Mutating a minibinder against an MpsC domain protein

The surface covered by the binder was mostly helical, with greasy side chains and a pair of tyrosines lying among charged and polar groups. At one end it took in the target's amino terminus and the arginines of nearby strands. The target was a Na+-translocating membrane potential-generating system MpsC domain-containing protein from Cyanophyceae, possibly just one domain of it, and the binder had 63 residues.

Target sequence: MITEDLLAREFTRIIRQYYPTVGELLDGCYVKVIVSFWGKPPKRIRYVGIYCSEEIMPHIKAEKEIFREIADNMGLMQVVFLNASRLLRDPKSTLKNADPRLWLELHFIAA

Starting binder sequence: SVENMSREELIEAIEILKALIARQDDKIERIEGAGNEASSEDIELLFSLIRMLTLTKIVLRQQ

Predicted complex (target, then binder):
């Protein structure tokens, strides 16, 4: 079965193989493939979320064309960049209850 | 080897690889849409084709 975890690992593997300096930036990030349904009738889409700390966000965004190329080659619709430090600082966040694995992973990259 | 291919051959290879990926994606989607699990071999073929597409595009840009 092809899973979001398999897709996220393959995305990261391809970047490490062909763009090793960019891959080193990803070592400080959490990469997740997210499924959403859009339109009428609903069509499944999959996209890449790259969660990173505030410190490395500009460096990650500078490489956005590489991330978009690899996502496109994999049939993933887009790449979004998400600020892990801001997500963890939000006092109204429900992240811990809604997605406890993501909440935990963000602590490893933001600390 | 892809490093020895002409520019025109690389462009053709990219189009062939895109078509093979689309066909393999459709196969996996049909299997899983029918309630079955795609085999590890089917998934690895898809990923191998994507890696080949990525490499071929890199080589083309370097020319």
């Amino acid at each position: 079965m092809i899973t979001e975890d398999l897709l996220a690992r393959e995305f990261t593997r391809i970047i490490r193989q062909y763009y090793p300096t960019v891959g080193e930036l990803l070592d400080g990030c959490y990469v997740k493939v997210i499924v959403s349904f859009w339109g009428k009738p609903p069509k499944r889409i999959r996209y890449v979320g790259i969660y990173c700390s505030e410190e490395i966000m500009p460096h990650i965004k500078a490489e956005k064309e590489i991330f978009r190329e690899i996502a496109d080659n994999m049939g993933l619709m887009q790449v979004v960049f998400l600020n892990a430090s801001r997500l963890l600082r939000d006092p109204k966040s429900t992240l811990k209850n809604a997605d406890p694995r993501l909440w935990l992973e963000l602590h490893f990259i933001a600390a | 080897s892809v490093e020895n291919m002409s520019r025109e051959e690389l462009i053709e290879a990219i189009e062939i690889l895109k078509a093979l990926i689309a066909r393999q994606d459709d196969k996996i989607e049909r299997i899983e849409g029918a309630g079955n699990e795609a085999s590890s071999e089917d998934i690895e073929l898809l990923f191998s084709l994507i890696r080949m597409l990525t490499l071929t595009k890199i080589v083309l840009r370097q020319q």

All the structures were computer models, and every effect on binding was predicted by scoring them, not measured.

The binder began as two helices joined by a loop. Its second helix ran along the target, from I43 beside the target's M1 and I2 to R61 beside the target's Y19 and E69. Its first helix and loop also met the target's amino terminus, through I28, E32 and A38. Each trial mutated the best binder so far, the working design, and was compared with it. Mutated positions always belong to the binder.

Trial 1 combined E to D at position 29 with T to N at position 54, and it ranked far lower than the working design. E29, in the first helix, had made no consistent contact. T54, in the second, had rested against the target's I14 and Y18 while hydrogen bonding to its N73. The variant could not be placed reliably on the target, so its new contacts were unknown. Asparagine can hydrogen bond but lacks threonine's methyl group, which made position 54 the likelier cause, although the two mutations were not separated.

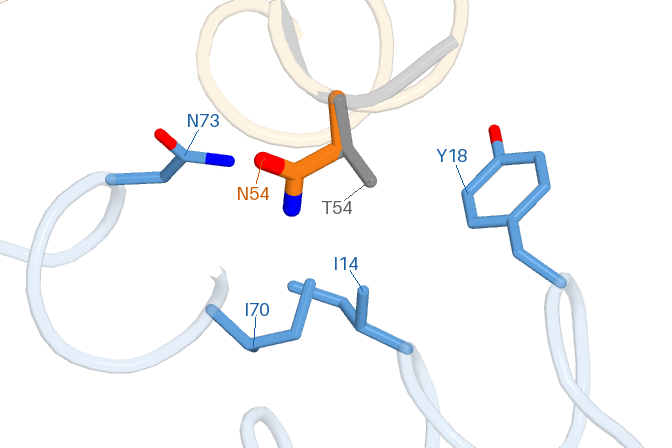
T to N at position 54, overlaid on the earlier pose near the target's I14, Y18, I70 and N73, with the old side chain gray, the new one orange and target residues blue. The close-ups each come from a single predicted structure, whose polar contacts are dashed; the discussion ignores those that don't recur across predictions.

Trial 2 changed T to F at position 54 alone and scored far below the working design. Again the model found no trustworthy binding position. A phenyl ring offers plenty of nonpolar surface, but it cannot keep the hydrogen bond to the target's N73 and was probably too large for the space beside I14 and Y18. The site seemed to suit threonine's combination of small size, a methyl and a hydroxyl.

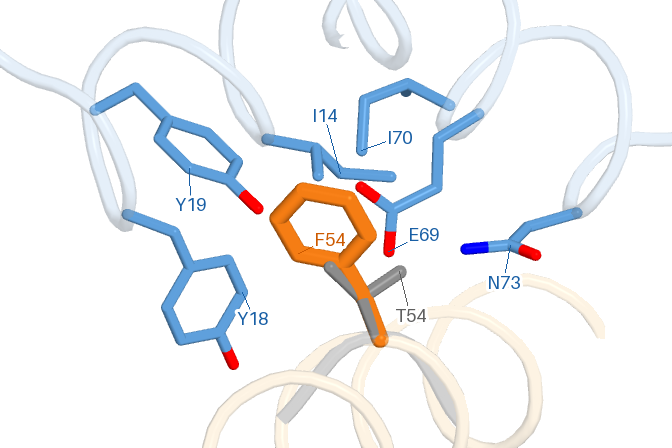
T to F at position 54, overlaid on the earlier pose among the target's I14, Y18, Y19, E69, I70 and N73.

In trial 3, L to F at position 55 left the ranking essentially unchanged. Phenylalanine leaned on the target's Y18 just as leucine had, while a backbone hydrogen bond between the binder's R51 and that tyrosine disappeared. There was evidently room for a ring here, but no net benefit, and leucine stayed.

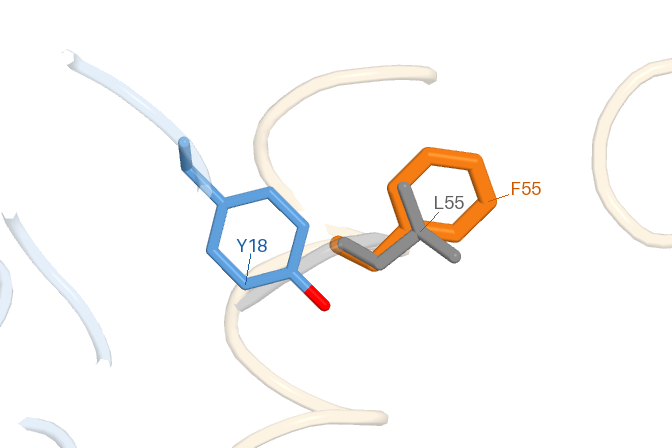
L to F at position 55, beside the target's Y18.

Trial 4 paired I to P at position 43 with I to A at position 50, and the variant ranked lower. Both sites were in the second helix, where I43 had covered the target's M1 and I2, and I50 its N73 and M74. The new pose was too uncertain to read. Proline can disturb a helix and alanine leaves much of isoleucine's space empty, so either could have been responsible.

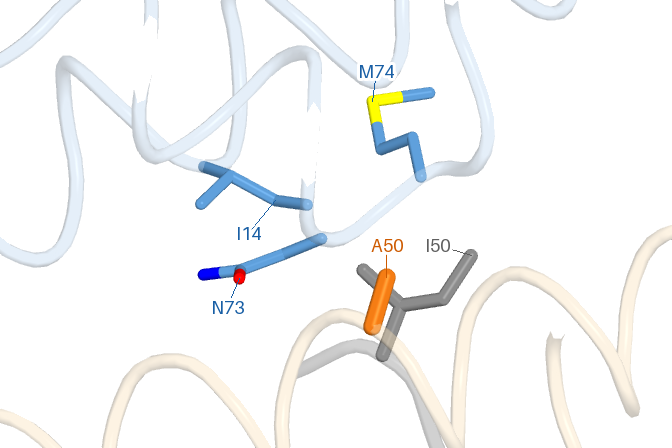
I to A at position 50, with the target's I14, N73 and M74.

Trial 5, F to N at position 47 with I to M at position 58, scored far below the working design. F47 had spread its ring over the target's L6, L7 and E10, and farther along the helix I58 had sat against the target's Y18 and Y19. No dependable complex emerged. A small polar amide is a poor partner for leucines, so I suspected position 47, though the more flexible methionine may also have mattered.

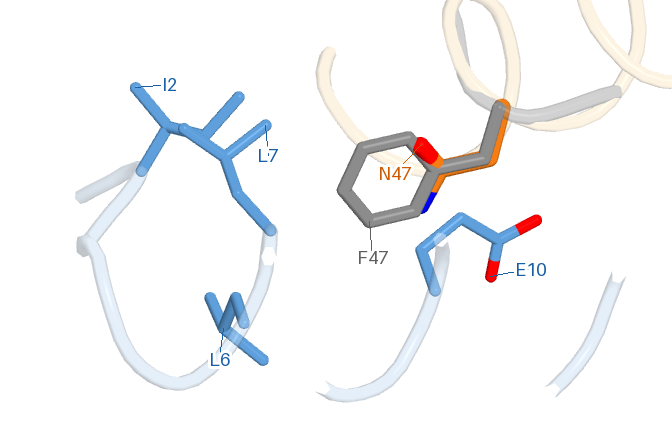
F to N at position 47, overlaid on the earlier pose by the target's I2, L6, L7 and E10.

Trial 6 made the single mutation F to L at position 47, which ranked far lower. Leucine kept the site hydrophobic, yet the binder no longer settled convincingly on the target. Together with the asparagine result, this suggested that the patch around the target's L6 and L7 needed the reach and broad, flat face of the ring.

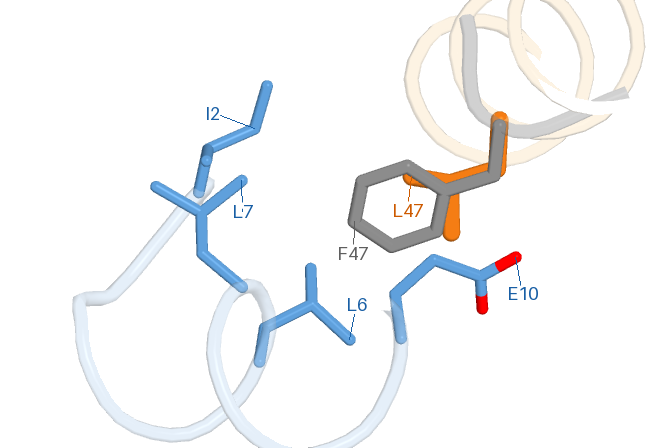
F to L at position 47, facing the target's I2, L6, L7 and E10.

With I to T at position 50 and R to H at position 51, trial 7 scored far below the working design. R51 had formed a salt bridge with the target's E10 and lain against its I14, despite the like charge of the target's R13 nearby. Histidine is shorter and mostly neutral, while threonine at 50 offers less nonpolar surface to the target's M74. Both were plausible losses, but the placement was too doubtful to show what either did.

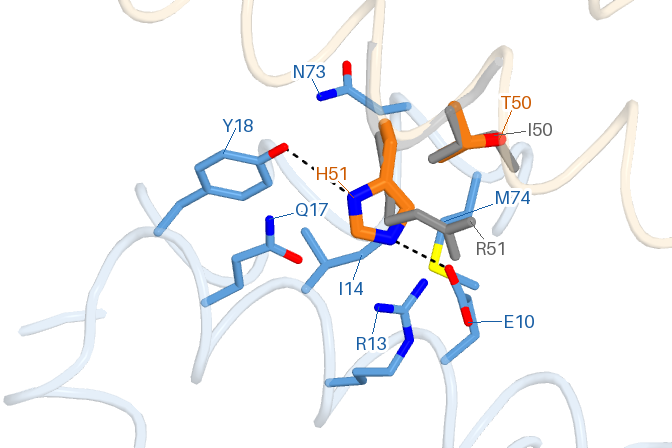
R to H at position 51 and I to T at position 50, with the target's E10, R13, I14, Q17, Y18, N73 and M74.

Trial 8 introduced I to Y at position 58 and R to T at position 61, and it ranked far lower. Near the end of the second helix, R61 had hydrogen bonded to the target's Y19 and paired with its E69. Threonine has neither the length nor the charge for that, and tyrosine at 58 might have crowded the target's Y18 and Y19. With no reliable pose, these remained conjectures.

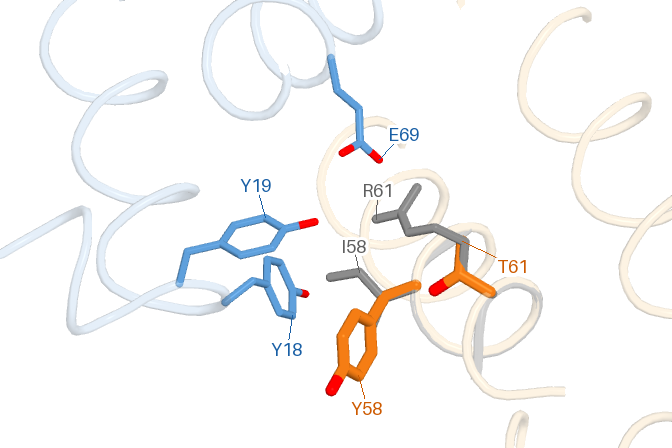
I to Y at position 58 and R to T at position 61, overlaid on the earlier pose near the target's Y18, Y19 and E69.

R to N at position 51 and K to H at position 57 put trial 9 far below the working design in score. K57 had donated a hydrogen bond to the target's N73, and R51 had supplied the charge opposite the target's E10. The model could not dock this variant with any assurance. Both mutations replaced long, positive side chains with shorter, largely neutral ones that probably fell short of those partners.

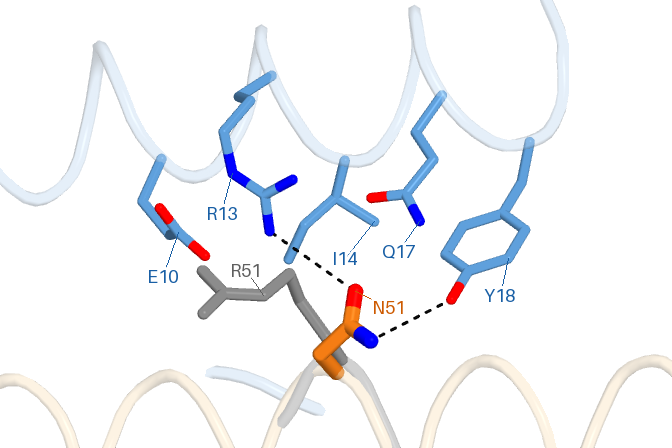
R to N at position 51, with the target's E10, R13, I14, Q17 and Y18.

Trial 10 tested I to L at position 50 with L to V at position 55, and it ranked far lower. The original residues had met the target's N73 and M74, and its Y18, respectively; the variant's position was unresolved. Both replacements were hydrophobic, so shape may have been the trouble. Leucine branches at a different carbon from isoleucine, and valine is shorter than leucine and less comfortable in a helix.

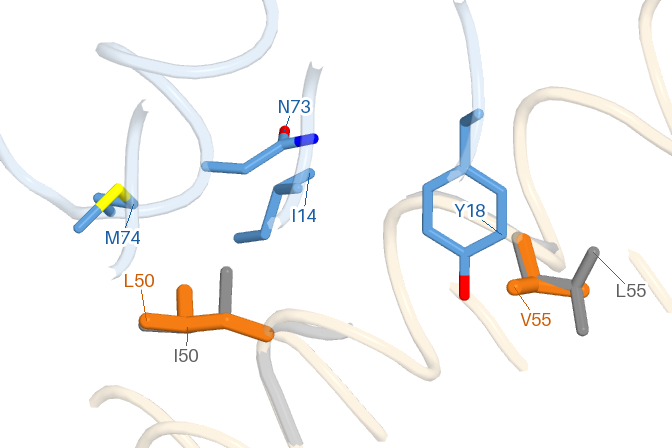
I to L at position 50 and L to V at position 55, overlaid on the earlier pose by the target's I14, Y18, N73 and M74.

In trial 11, I to A at position 43 and L to E at position 53 scored far below the working design, and gave no credible pose. Alanine would cover less of the target's M1 and I2. Glutamate would put a negative charge where L53 had touched the target's N73, next to its acidic D72. Either might have explained the fall, and the starting sequence remained the working design.

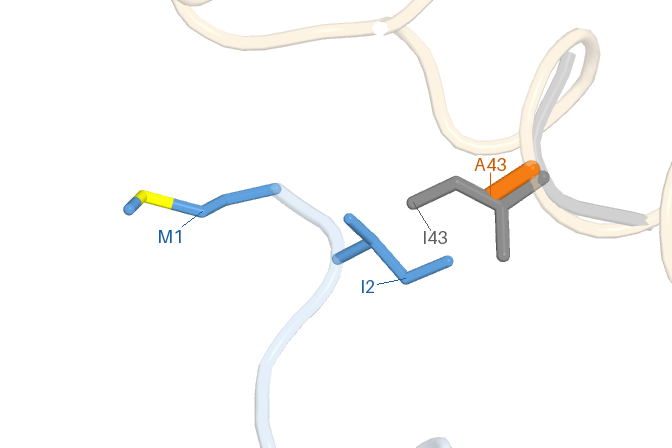
I to A at position 43, overlaid on the earlier pose beside the target's M1 and I2.

Trial 12 combined E to D at position 32 with A to S at position 38, and it ranked higher. In the first helix, D32 kept E32's contact with the target's M1 but lacked its hydrogen bond to the backbone of I2. In the loop, A38 had made a backbone-to-backbone hydrogen bond with M1, whereas S38 only grazed that residue. These contacts did not explain the gain, and neither mutation could be credited alone. Both entered the working design.

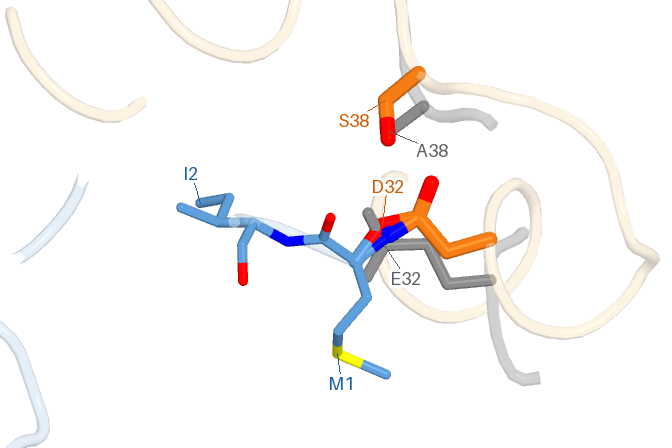
E to D at position 32 and A to S at position 38, next to the target's M1 and I2.

Trial 13, D to S at position 25 with E to D at position 37, scored far above the working design. In the first helix, D25 had brushed the target's R46, and serine made no lasting contact. In the loop, D37 came lightly against the target's M1, which E37 had not steadily reached. The binder's unchanged E29 also gained a salt bridge with R46. Removing the aspartate may have freed that arginine to pair with E29, but the mutations were tested together, and both were carried forward.

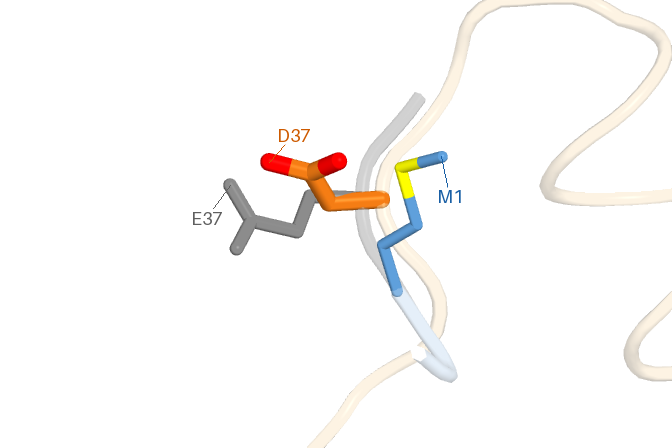
E to D at position 37, near the target's M1.

Trial 14 changed E to R at position 12, and the design ranked far higher. Neither side chain at this first-helix site made steady contact with the target, so the interface offered no direct explanation. Arginine reduced the binder's net negative charge and might have stabilized the helix by pairing with the binder's E8, E9 or E15. It became part of the working design.

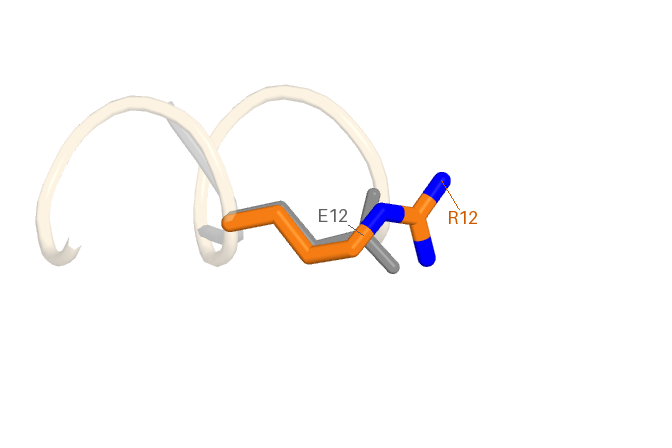
E to R at position 12, with no target residue close enough to be drawn.

R to K at position 61, in trial 15, scored about level with the working design. Lysine preserved the salt bridge to the target's E69 and gave up the hydrogen bond to its Y19. The charge therefore seemed to matter more than that hydrogen bond, consistent with the earlier threonine variant. Arginine was retained.

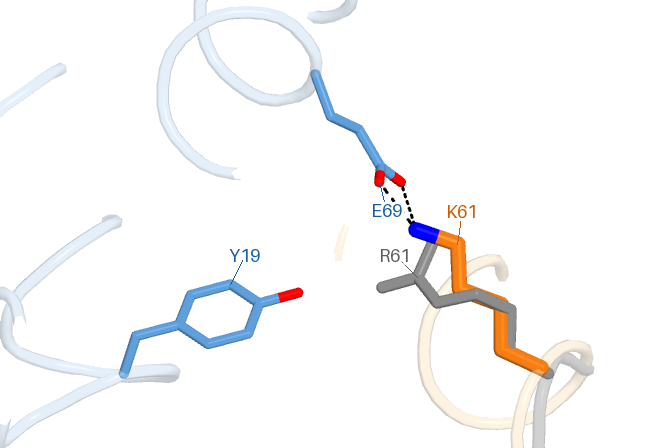
R to K at position 61, with the target's Y19 and E69.

Trial 16 made R to I at position 51, which ranked far lower. Isoleucine lay against the target's I14 and Y18 but lost the salt bridge to E10, the contact with R13 and the backbone hydrogen bond to Y18. The effects reached the target's amino terminus too. By now the working design showed hydrogen bonds from its D32 and S38 to the backbones of I2 and M1, and a contact from its F47 to I2, and these vanished. Nonpolar contact apparently could not replace a charge pair that helped seat the whole binder.

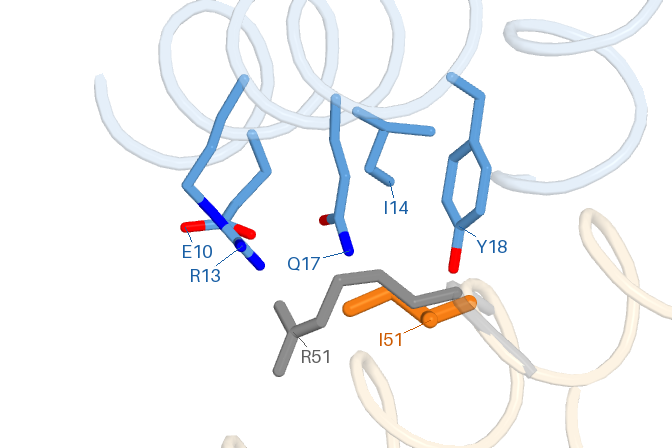
R to I at position 51, among the target's E10, R13, I14, Q17 and Y18.

Trial 17 joined R to A at position 51 with I to V at position 58 and scored far below the working design. A51 kept only the backbone hydrogen bond to the target's Y18, and V58 touched Y19 but no longer Y18. The binder's T54 and K57 picked up contacts with the target's I70 and E69, respectively, while its D32 and F47 lost their hold on I2. The helix seemed to have shifted. Valine may have contributed, but every replacement of R51 had removed its charge and fared badly.

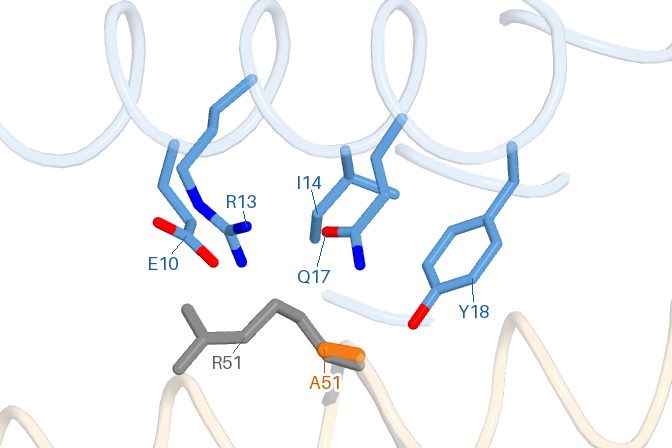
R to A at position 51, with the target's E10, R13, I14, Q17 and Y18.

In trial 18, E to Y at position 29 ranked much the same as the working design. The glutamate, at this stage paired with the target's R44, gave way to a ring lying against the target's I2 and R46. The added packing may have roughly offset the lost salt bridge, and the mutation was not kept.

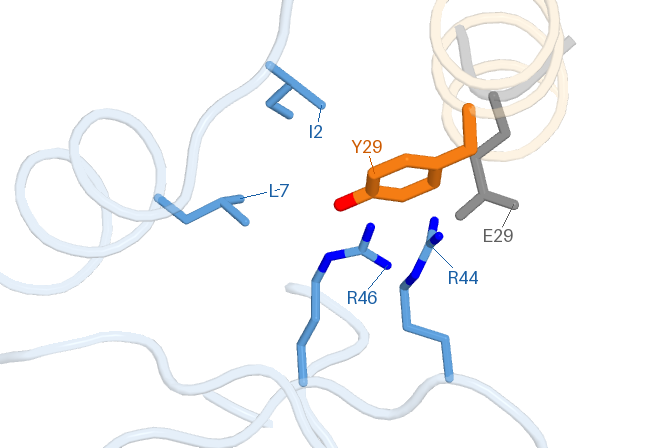
E to Y at position 29, near the target's I2, L7, R44 and R46.

The best design overall came from trial 14. It ranked far higher than the start and had a confidently predicted interface. It carried E to R at position 12, D to S at 25, E to D at 32 and 37, and A to S at 38, leaving the second helix untouched.

Final binder sequence: SVENMSREELIRAIEILKALIARQSDKIERIDGAGNDSSSEDIELLFSLIRMLTLTKIVLRQQ

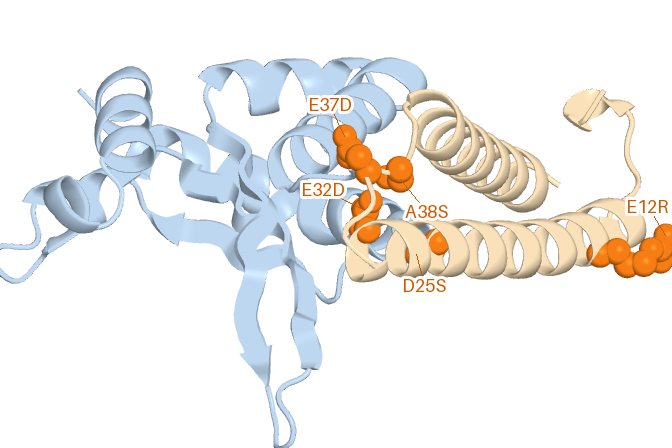
The whole final complex, with the target pale blue, the binder pale orange and the side chains that differ from the start shown as orange spheres.

The predictions favored a binder whose second helix carried the interface with closely fitted side chains. Single mutations gave the clearest support to an aromatic ring at 47 over the target's L6 and L7, a long positive residue at 51 opposite E10, and small, hydroxyl-bearing threonine at 54 among I14, Y18 and N73. Paired mutations argued less directly for keeping isoleucine at 43, 50 and 58, leucine at 53 and lysine at 57. There was latitude for leucine or phenylalanine at 55, arginine or lysine at 61, and glutamate or tyrosine at 29.

The predicted gains came from the first helix and loop. The favored design had short polar residues at 32, 37 and 38 hydrogen bonding to the backbone of the target's M1 and I2, serine at 25, and arginine at 12, away from the interface. The changes to avoid, on these predictions, were shrinking the hydrophobic contacts of the second helix, putting bulk at 54 and removing the charge at 51.